# Reading a nanobody interface with GlpE, change by change

The target was the bacterial thiosulfate sulfurtransferase GlpE: MAKNHSPRFLEIVNSAKSRVPECTVQDVKSRRDKGEEFILIDVREDKEFNKGRIPGAIHLGKGIIERDVEQLVPDTSTLLILYCGGGFRSALAADNLQTMGYTNVISMDGGFSGWKSADYEIETE

The starting binder was a nanobody: QLQLVESGGGLVQAGGSMRLSCAASRNIDDYIVGWHRQAPGKQRELVAKIHRDSTLYADSVKGRFTISRDNTKNTVYLQMNSLKVEDTAVYYCAAVPRYSRDPYWGQGTQVTVSS

Co-folded model of the target and the binder:
């Protein structure tokens, strides 16, 4: 459980999580190991992404993803897996992309923190 | 309107197993379906959810509970193993259509785990 989150923030996150599909870090690792096609999107801030990321992730920060996603992913049926630090910001982003007509969006629960805790490969500059 | 009917609850000893069923009155193949529970005096909490092949579990039940679905029967299951007294609650099935913000809920089924 992420620490120090305000109750009002948790309220909107839990609401979004009720409407978005979620998966585990192990599911994403398995999909990659099997060679499944999807676009992995890191929605964290620039400084977070620059310090380290999941290999192959595309960076679209939570604050700009709604504005910019269509240029990068014009096919709204494309499988998108979004992640952030712990799975909260990515659930909010996924909920909004669904409203925009993206039909195949999943938020990875556990986020980059969970990925590192599982000792999976990360990419640094 | 979609109807959801939970079944399979009852009394079970700690360490035991139980399977809950959530039968839908029509196709829910692309719905997000979740099992929630509410213990006396506590808020309702998500236990497990499934959409297509993607599943997620609350930390408190990981490794003990399994959510699954049989699309030919419009039914979602919750297999509960290694039950603890803390699992005692009313269990509710919820189904959310894609692009809708209005979930459908069942009436709930009581699970009581005795020590």
């Amino acid at each position: 459980m992420a620490k120090n989150h305000s109750p009002r923030f948790l309220e909107i996150v839990n609401s979004a999580k009720s409407r978005v599909p979620e998966c585990t870090v192990q599911d994403v690792k398995s999909r990659r190991d099997k060679g499944e096609e999807f676009i992995l999107i890191d929605v964290r801030e620039d400084k977070e992404f620059n310090k380290g990321r999941i290999p192959g992730a595309i960076h679209l920060g939570k604050g700009i993803i709604e504005r910019d996603v269509e240029q990068l992913v014009p096919d709204t049926s494309t499988l998108l897996i979004l992640y952030c630090g712990g799975g909260f910001r990515s659930a909010l982003a996924a909920d909004n992309l669904q409203t925009m007509g993206y039909t195949n969006v999943i938020s990875m629960d556990g986020g980059f923190s969970g990925w590192k805790s599982a000792d999976y490969e990360i990419e640094t500059e | 309107q979609l109807q959801l009917v939970e079944s399979g609850g009852g009394l079970v000893q700690a360490g035991g197993s139980m399977r809950l069923s959530c039968a839908a009155s029509r196709n829910i193949d692309d719905y997000i379906v979740g099992w929630h529970r509410q213990a006396p005096g506590k808020q309702r909490e998500l236990v497990a959810k499934i959409h297509r092949d993607s599943t997620l579990y609350a930390d408190s039940v990981k490794g003990r509970f399994t959510i699954s679905r049989d699309n030919t029967k419009n039914t979602v299951y919750l297999q509960m193993n290694s039950l603890k007294v803390e699992d005692t609650a009313v269990y509710y099935c919820a189904a959310v259509p894609r692009y809708s913000r209005d979930p459908y809920w069942g009436q709930g089924t009581q699970v009581t785990v005795s020590s």

Every structure and outcome here was computed, and none was tested at the bench. Numbering runs sequentially along each chain, without an antibody scheme.

The site on GlpE ran from a helix (K17 to R19) into a loop (V20 to T24), and took in R31 and Q98 on helices, I106 on a strand, and the loop residues T103, N104 and D109. Nanobody I32, in CDR1, lay where that first helix met the loop. CDR2, including positions 49 to 56, followed the loop, while CDR3, including positions 96 to 103, faced target R19 and T103.

Each step was built on the best design so far, the reference, and compared with it. Changed residues always belong to the nanobody.

## Step 1: V96→T + Y99→L + P103→F

In CDR3, V96 grazed target S18, Y99 rested on target T103, and P103 had no lasting partner. The changes were predicted to destabilize the complex. The variant could not be placed reliably on GlpE, so its contacts offered no explanation.

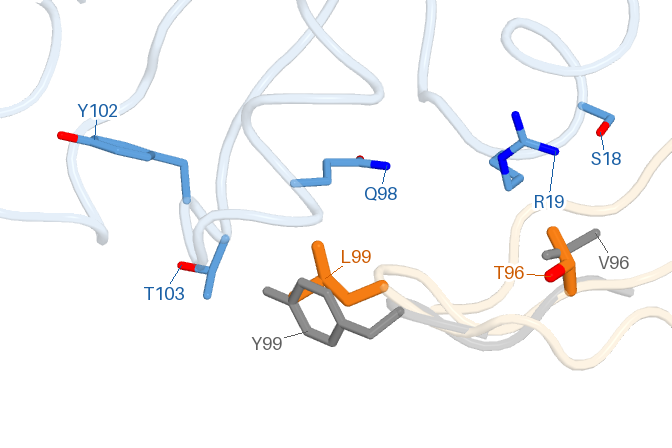
Y99→L and V96→T near target S18, R19, Q98 and T103, with old side chains gray, new ones orange and target residues blue. The close-ups each come from a single predicted structure, whose polar contacts are dashed; the description keeps to bonds found in a majority of the models.

## Step 2: I32→R + K49→G + S54→I

I32 lay against target R19, V20 and P21, and S54 skimmed target E22, R31 and I106. K49 formed a salt bridge with target E22 and hydrogen bonds to the backbone of K17 and V20.

The calculation disfavored this set and gave no dependable binding mode. Glycine cannot replace lysine's polar bonds, and an arginine beside target R19 may have been repelled.

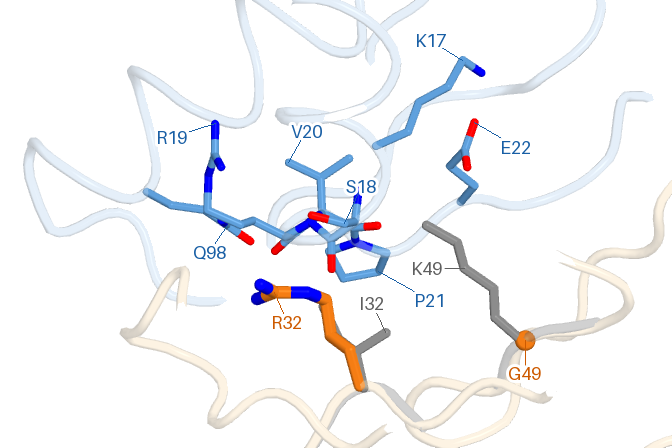
I32→R and K49→G, overlaid on the reference pose, with target K17 through E22.

## Step 3: S54→F + L56→N + Y99→G

S54 only brushed the target, whereas L56 leaned on target E22 and D109, and Y99 on target T103. The combination was predicted to stabilize the complex greatly and became the reference.

F54 settled against target C23, R31 and I106. N56 kept the contact with target E22 and hydrogen-bonded to D109, G99 grazed target Q98 and T99, and nanobody D53 gained a salt bridge to target R31. The ring probably covered a nonpolar patch that serine could not, while the amide suited its acidic neighbors, although no change was tested alone.

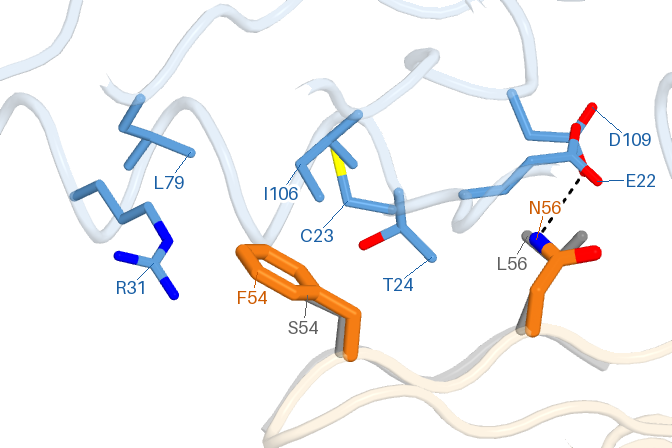
S54→F and L56→N with target E22, C23, R31, I106 and D109.

## Step 4: H51→F + F54→G + R101→A

H51 sat on target P21, and F54 on the patch around target I106. R101 lay against the like-charged target R19 while forming a salt bridge with target D95. These changes were expected to hurt badly, and no reliable pose emerged. Removing two large contacting side chains was a plausible cause.

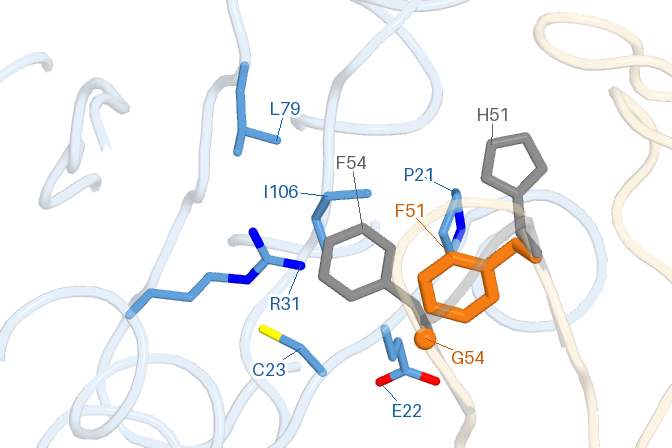
F54→G and H51→F, overlaid on the reference pose, with target P21, C23, R31 and I106.

## Step 5: K49→N + D53→Y

Both original residues formed salt bridges, K49 with target E22 and D53 with target R31. The pair of changes was strongly disfavored by the calculation, which left the nanobody's position uncertain. Neutral side chains cannot keep those charge pairs, and asparagine may have been too short to reach the backbone that lysine held.

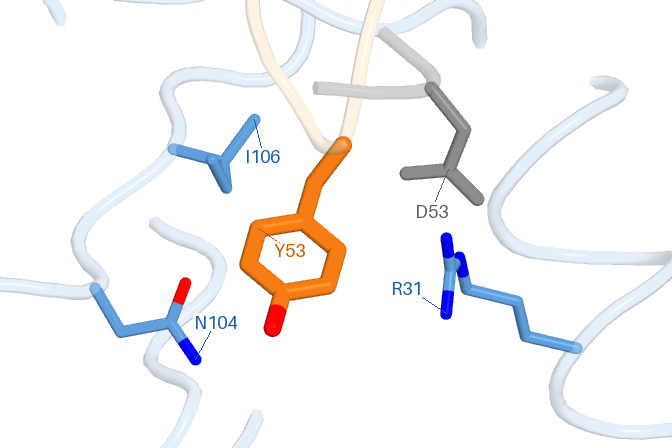
D53→Y, overlaid on the reference pose, with target R31, N104 and I106.

## Step 6: K49→Y + H51→F + V96→T

K49 held target E22 and the nearby backbone, H51 touched target P21, and V96 skimmed target S18 and R19. The prediction was a large destabilization, with no trustworthy placement. Losing lysine's charged tip was again a reasonable suspect, though the other changes could have contributed.

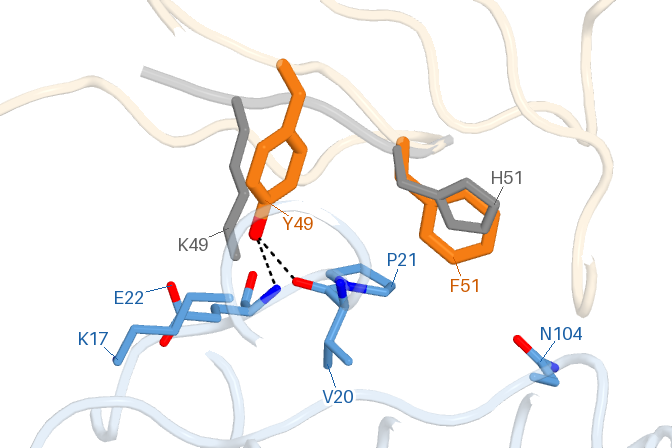
K49→Y and H51→F with target K17, V20, P21 and E22.

## Step 7: F54→S + R101→L + P103→F

F54 covered target C23, R31 and I106, R101 met target R19 and D95, and P103 made no persistent contact. The calculation heavily disfavored the variant and could not position it with confidence. As in step 4, both the ring and a salt-bridging arginine were gone, and either loss may have mattered.

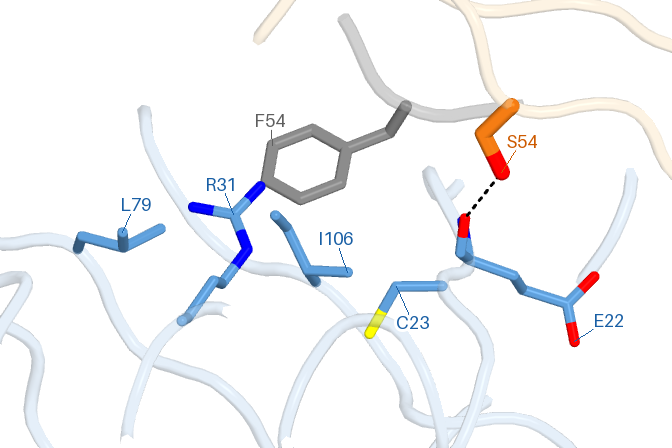
F54→S with target C23, R31, L79 and I106.

## Step 8: F54→T + G99→Y

F54 occupied the patch around target I106, while G99 lightly touched target Q98 and T99. Together the changes were expected to hurt considerably.

Y99 regained target T103, but T54 only grazed target E22 and C23. Nanobody H51, R52 and D53 lost their respective partners, target P21, N104 and R31, while framework Q43 and L46 picked up target E11 and K17. The nanobody seemed to have shifted, giving up much of its CDR2 grip.

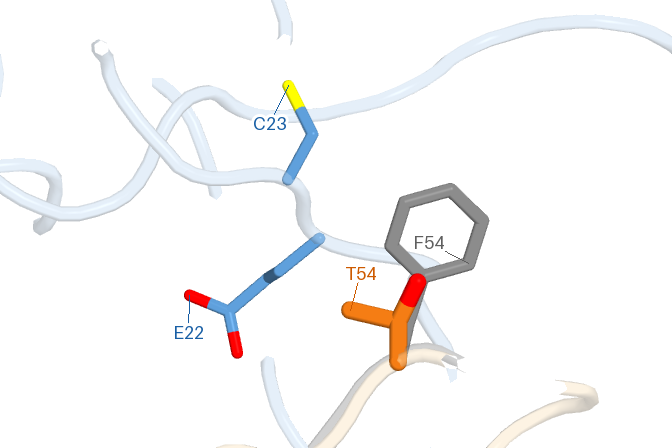
F54→T near target E22 and C23, with the reference laid onto the variant's pose.

## Step 9: V96→S + R98→N

V96 brushed target S18 and R19. R98 lay against target P21 and Q98, hydrogen-bonding to Q98 and the backbone of T103 and V105. Predicted stability was essentially unchanged, and the reference stayed.

S96 had no steady partner, while N98 rested on target Q98 and T103 and bonded to the backbone of Y102 and T103. One set of hydrogen bonds apparently stood in for another, suggesting that a positive charge was dispensable here.

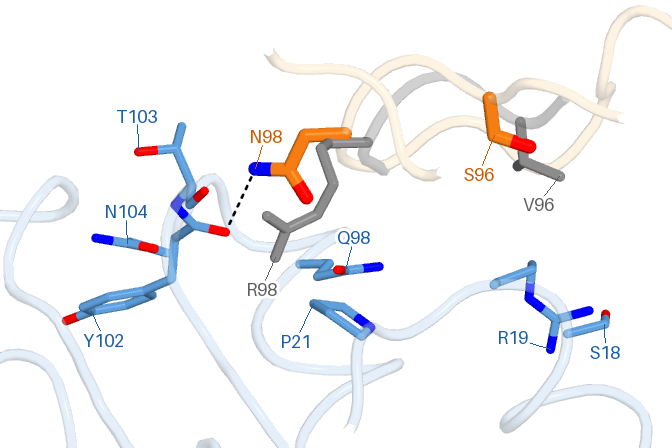
R98→N and V96→S with target S18, R19, Q98, Y102 and T103.

## Step 10: F54→S + G99→Y + P103→F

F54 pressed against target C23, R31 and I106, G99 skimmed target Q98 and T99, and P103 lacked a regular partner. The set was predicted to destabilize the complex severely, and its pose was unresolved. It reversed two changes from step 3, so the retained N56 was apparently not enough, at least alongside F103.

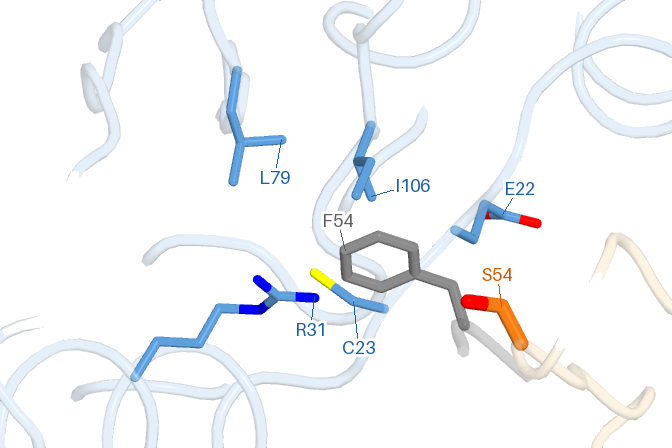
F54→S beside target E22, C23, R31 and I106.

## Step 11: R52→I + D53→R + V96→W

R52 hydrogen-bonded to target N104, D53 paired with target R31, and V96 grazed target S18 and R19. This variant was sharply disfavored by the calculation, with no credible arrangement of the two proteins. Isoleucine's side chain cannot hydrogen-bond, and R53 would probably have faced a like charge. The bulky tryptophan may have added crowding.

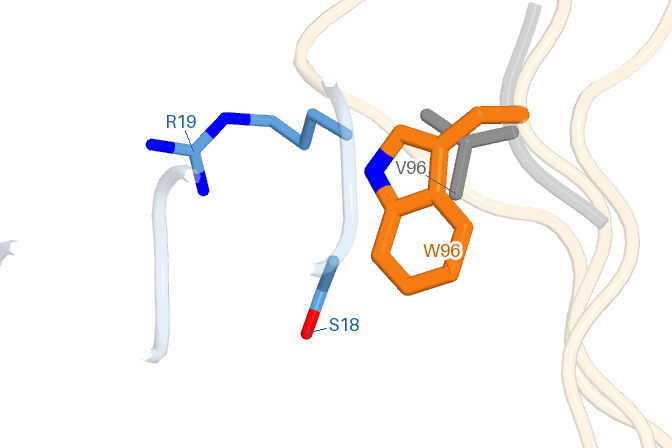
V96→W with target S18 and R19.

## Step 12: Y31→D + H51→F

Y31, in CDR1, had no stable contact, and H51 rested on target P21. The changes were expected to help, and both were carried into the new reference.

F51 spanned target P21 and I106, while D31 remained without a steady partner. Nanobody D53 added a backbone hydrogen bond to target R31, and N56 settled against target D109. Phenylalanine plausibly extended the nonpolar contact beside F54, though D31 could have acted indirectly. H51→F had also appeared in steps 4 and 6, where its companions probably outweighed any benefit.

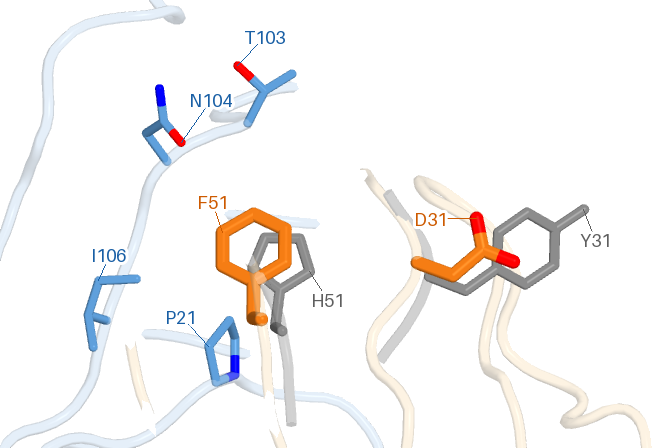
H51→F and Y31→D with target P21, T103, N104 and I106.

## Step 13: I32→Y + F51→S + T55→Y

I32 touched target V20 and P21, F51 bridged target P21 and I106, and T55 skimmed target E22 to T24. A large loss of stability was predicted.

Y32 added target R19, and Y55 made no lasting contact. S51 kept target P21 and bonded to the E22 backbone, but no longer reached I106. Nanobody D53 also lost its bonds to target R31, and F54 a contact with target L79. The gains apparently could not offset a loosened CDR2.

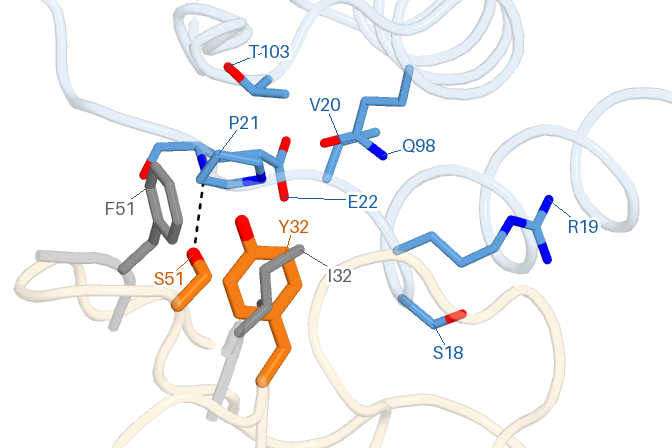
I32→Y and F51→S with target R19, V20, P21 and E22.

## Step 14: T55→W + R101→D

T55 lay at the edge of target E22, C23 and T24, and R101 leaned on target R19. The calculation strongly disfavored the pair.

W55 remained just as peripheral, D101 formed a salt bridge with target R19, and nanobody R98 gained a hydrogen bond to target Q98. These attractive-looking contacts did not explain the result.

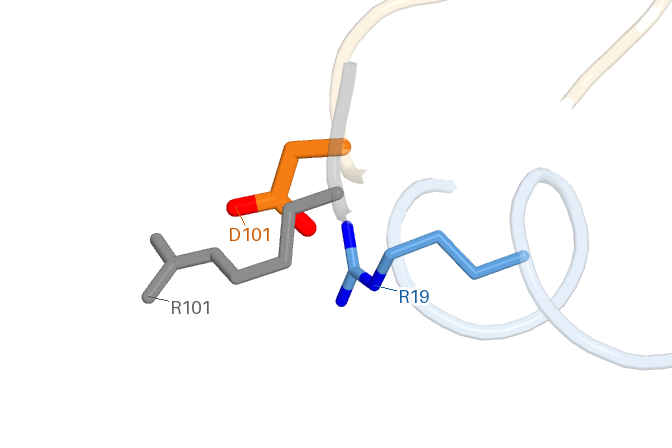
R101→D with target R19.

## Step 15: F54→L + N56→D

F54 nestled among target C23, R31, L79 and I106. N56 lay against target E22 and D109, hydrogen-bonding to the latter. The changes were expected to hurt.

L54 retained only target I106, and D56 brought a negative charge close to both target acids. Nanobody R98 gained contacts, but F51, R52 and D53 each lost some hold. Poorer coverage and charge repulsion were both likely contributors.

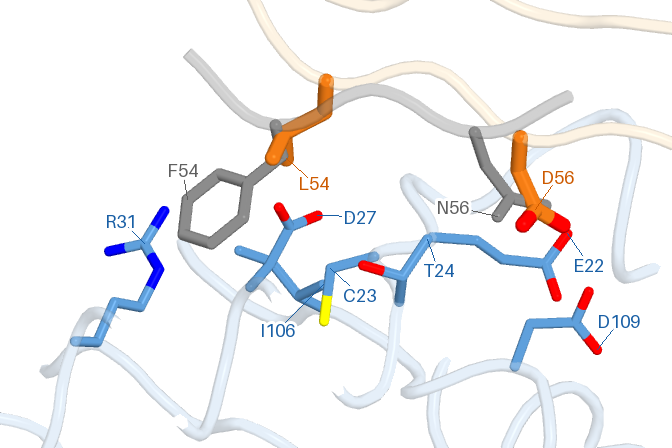
F54→L and N56→D with target E22, C23, R31, I106 and D109.

## Step 16: R52→Y + F54→S + N56→L

R52 and N56 hydrogen-bonded to target N104 and D109 respectively, with F54 covering the patch around target I106. The variant was predicted to be far less stable as a complex and could not be placed convincingly. Losing the ring and both polar partners probably removed too much of CDR2's support.

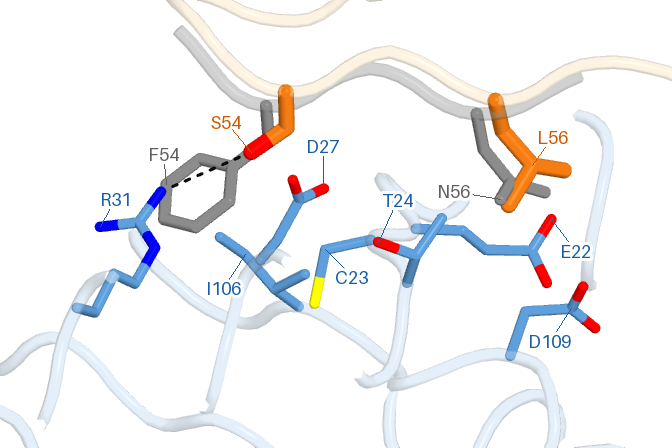
F54→S and N56→L with target E22, C23, R31, I106 and D109.

## Step 17: D31→Y + F54→Y + N56→L

D31 had no consistent partner, F54 met target C23, R31, L79 and I106, and N56 bonded to target D109. This combination was heavily disfavored by the calculation.

Y31 likewise found no steady contact, and Y54 kept the ring's partners except target L79. L56 touched target E22 and D109 without the hydrogen bond, and nanobody D53 lost its backbone bond to target R31. The missing bonds or the added hydroxyl at 54 may have mattered, but such modest differences only partly explained so large a drop.

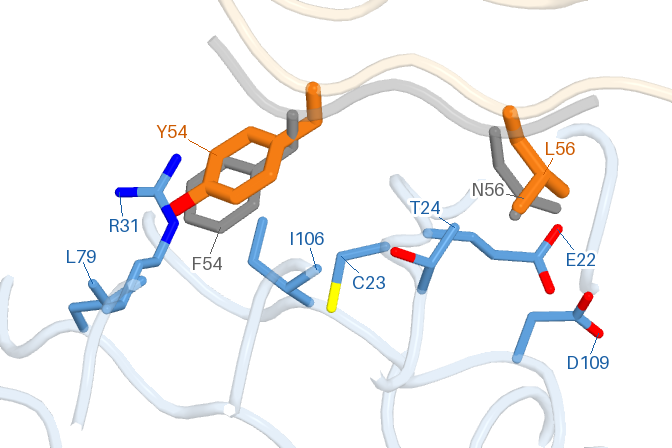
F54→Y and N56→L with target E22, C23, R31, L79, I106 and D109.

## Step 18: F54→G + N56→L

F54 covered the nonpolar patch, and N56 sat against target E22 and D109. Replacing them was expected to hurt greatly, and no dependable pose resulted. Glycine presumably left the patch bare, while leucine offered the acids no hydrogen bond.

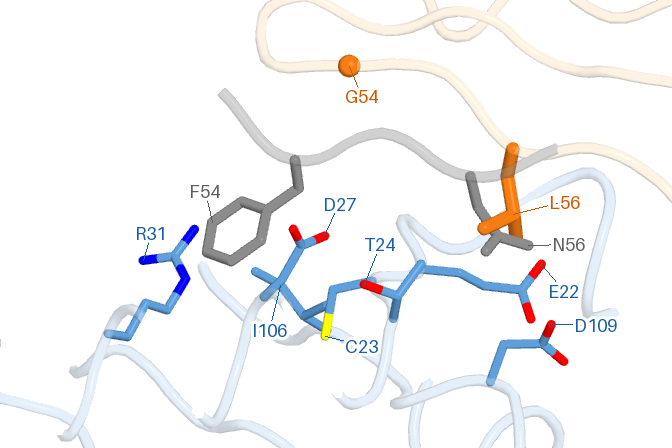
N56→L and F54→G with target E22, C23, R31, I106 and D109.

## The best design and what GlpE wants

The best design came from step 12: QLQLVESGGGLVQAGGSMRLSCAASRNIDDDIVGWHRQAPGKQRELVAKIFRDFTNYADSVKGRFTISRDNTKNTVYLQMNSLKVEDTAVYYCAAVPRGSRDPYWGQGTQVTVSS

It carried Y31→D + H51→F + S54→F + L56→N + Y99→G. The calculation favored it far above the start, with moderate confidence in the predicted interface.

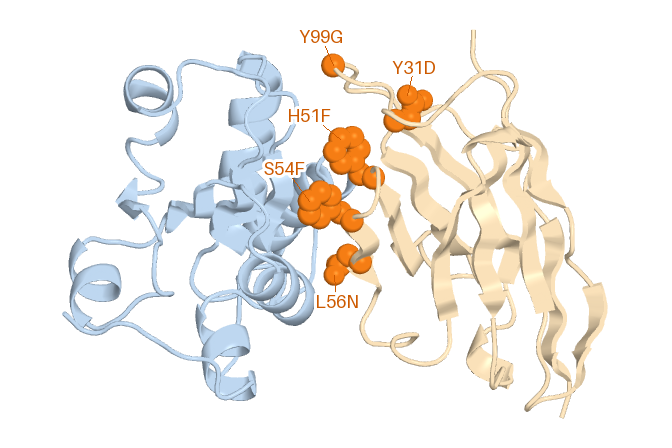
The final complex, with GlpE pale blue, the nanobody pale orange and side chains that differ from the start as orange spheres.

The predictions favored an interface carried by CDR2, although grouped changes left each residue's share an inference. At its center were phenylalanines at 51, over target P21 and I106, and at 54, against target C23, R31, L79 and I106. Every variant that replaced F54 fared worse, even with leucine or tyrosine.

Around those rings, the predictions favored matched polar partners: K49 for target E22 and the nearby backbone, R52 for target N104, an acid at 53 for target R31, and a neutral amide at 56 for target D109. Aliphatic I32 covered target V20 and P21. In CDR3, position 98 reached the target backbone with either arginine or asparagine, and the best design kept glycine at 99 and arginine at 101.

The calculation disfavored variants that shrank either phenylalanine, removed the charge at 49 or 53, put an acid or leucine at 56, or placed a bulky aromatic at 55 or 103.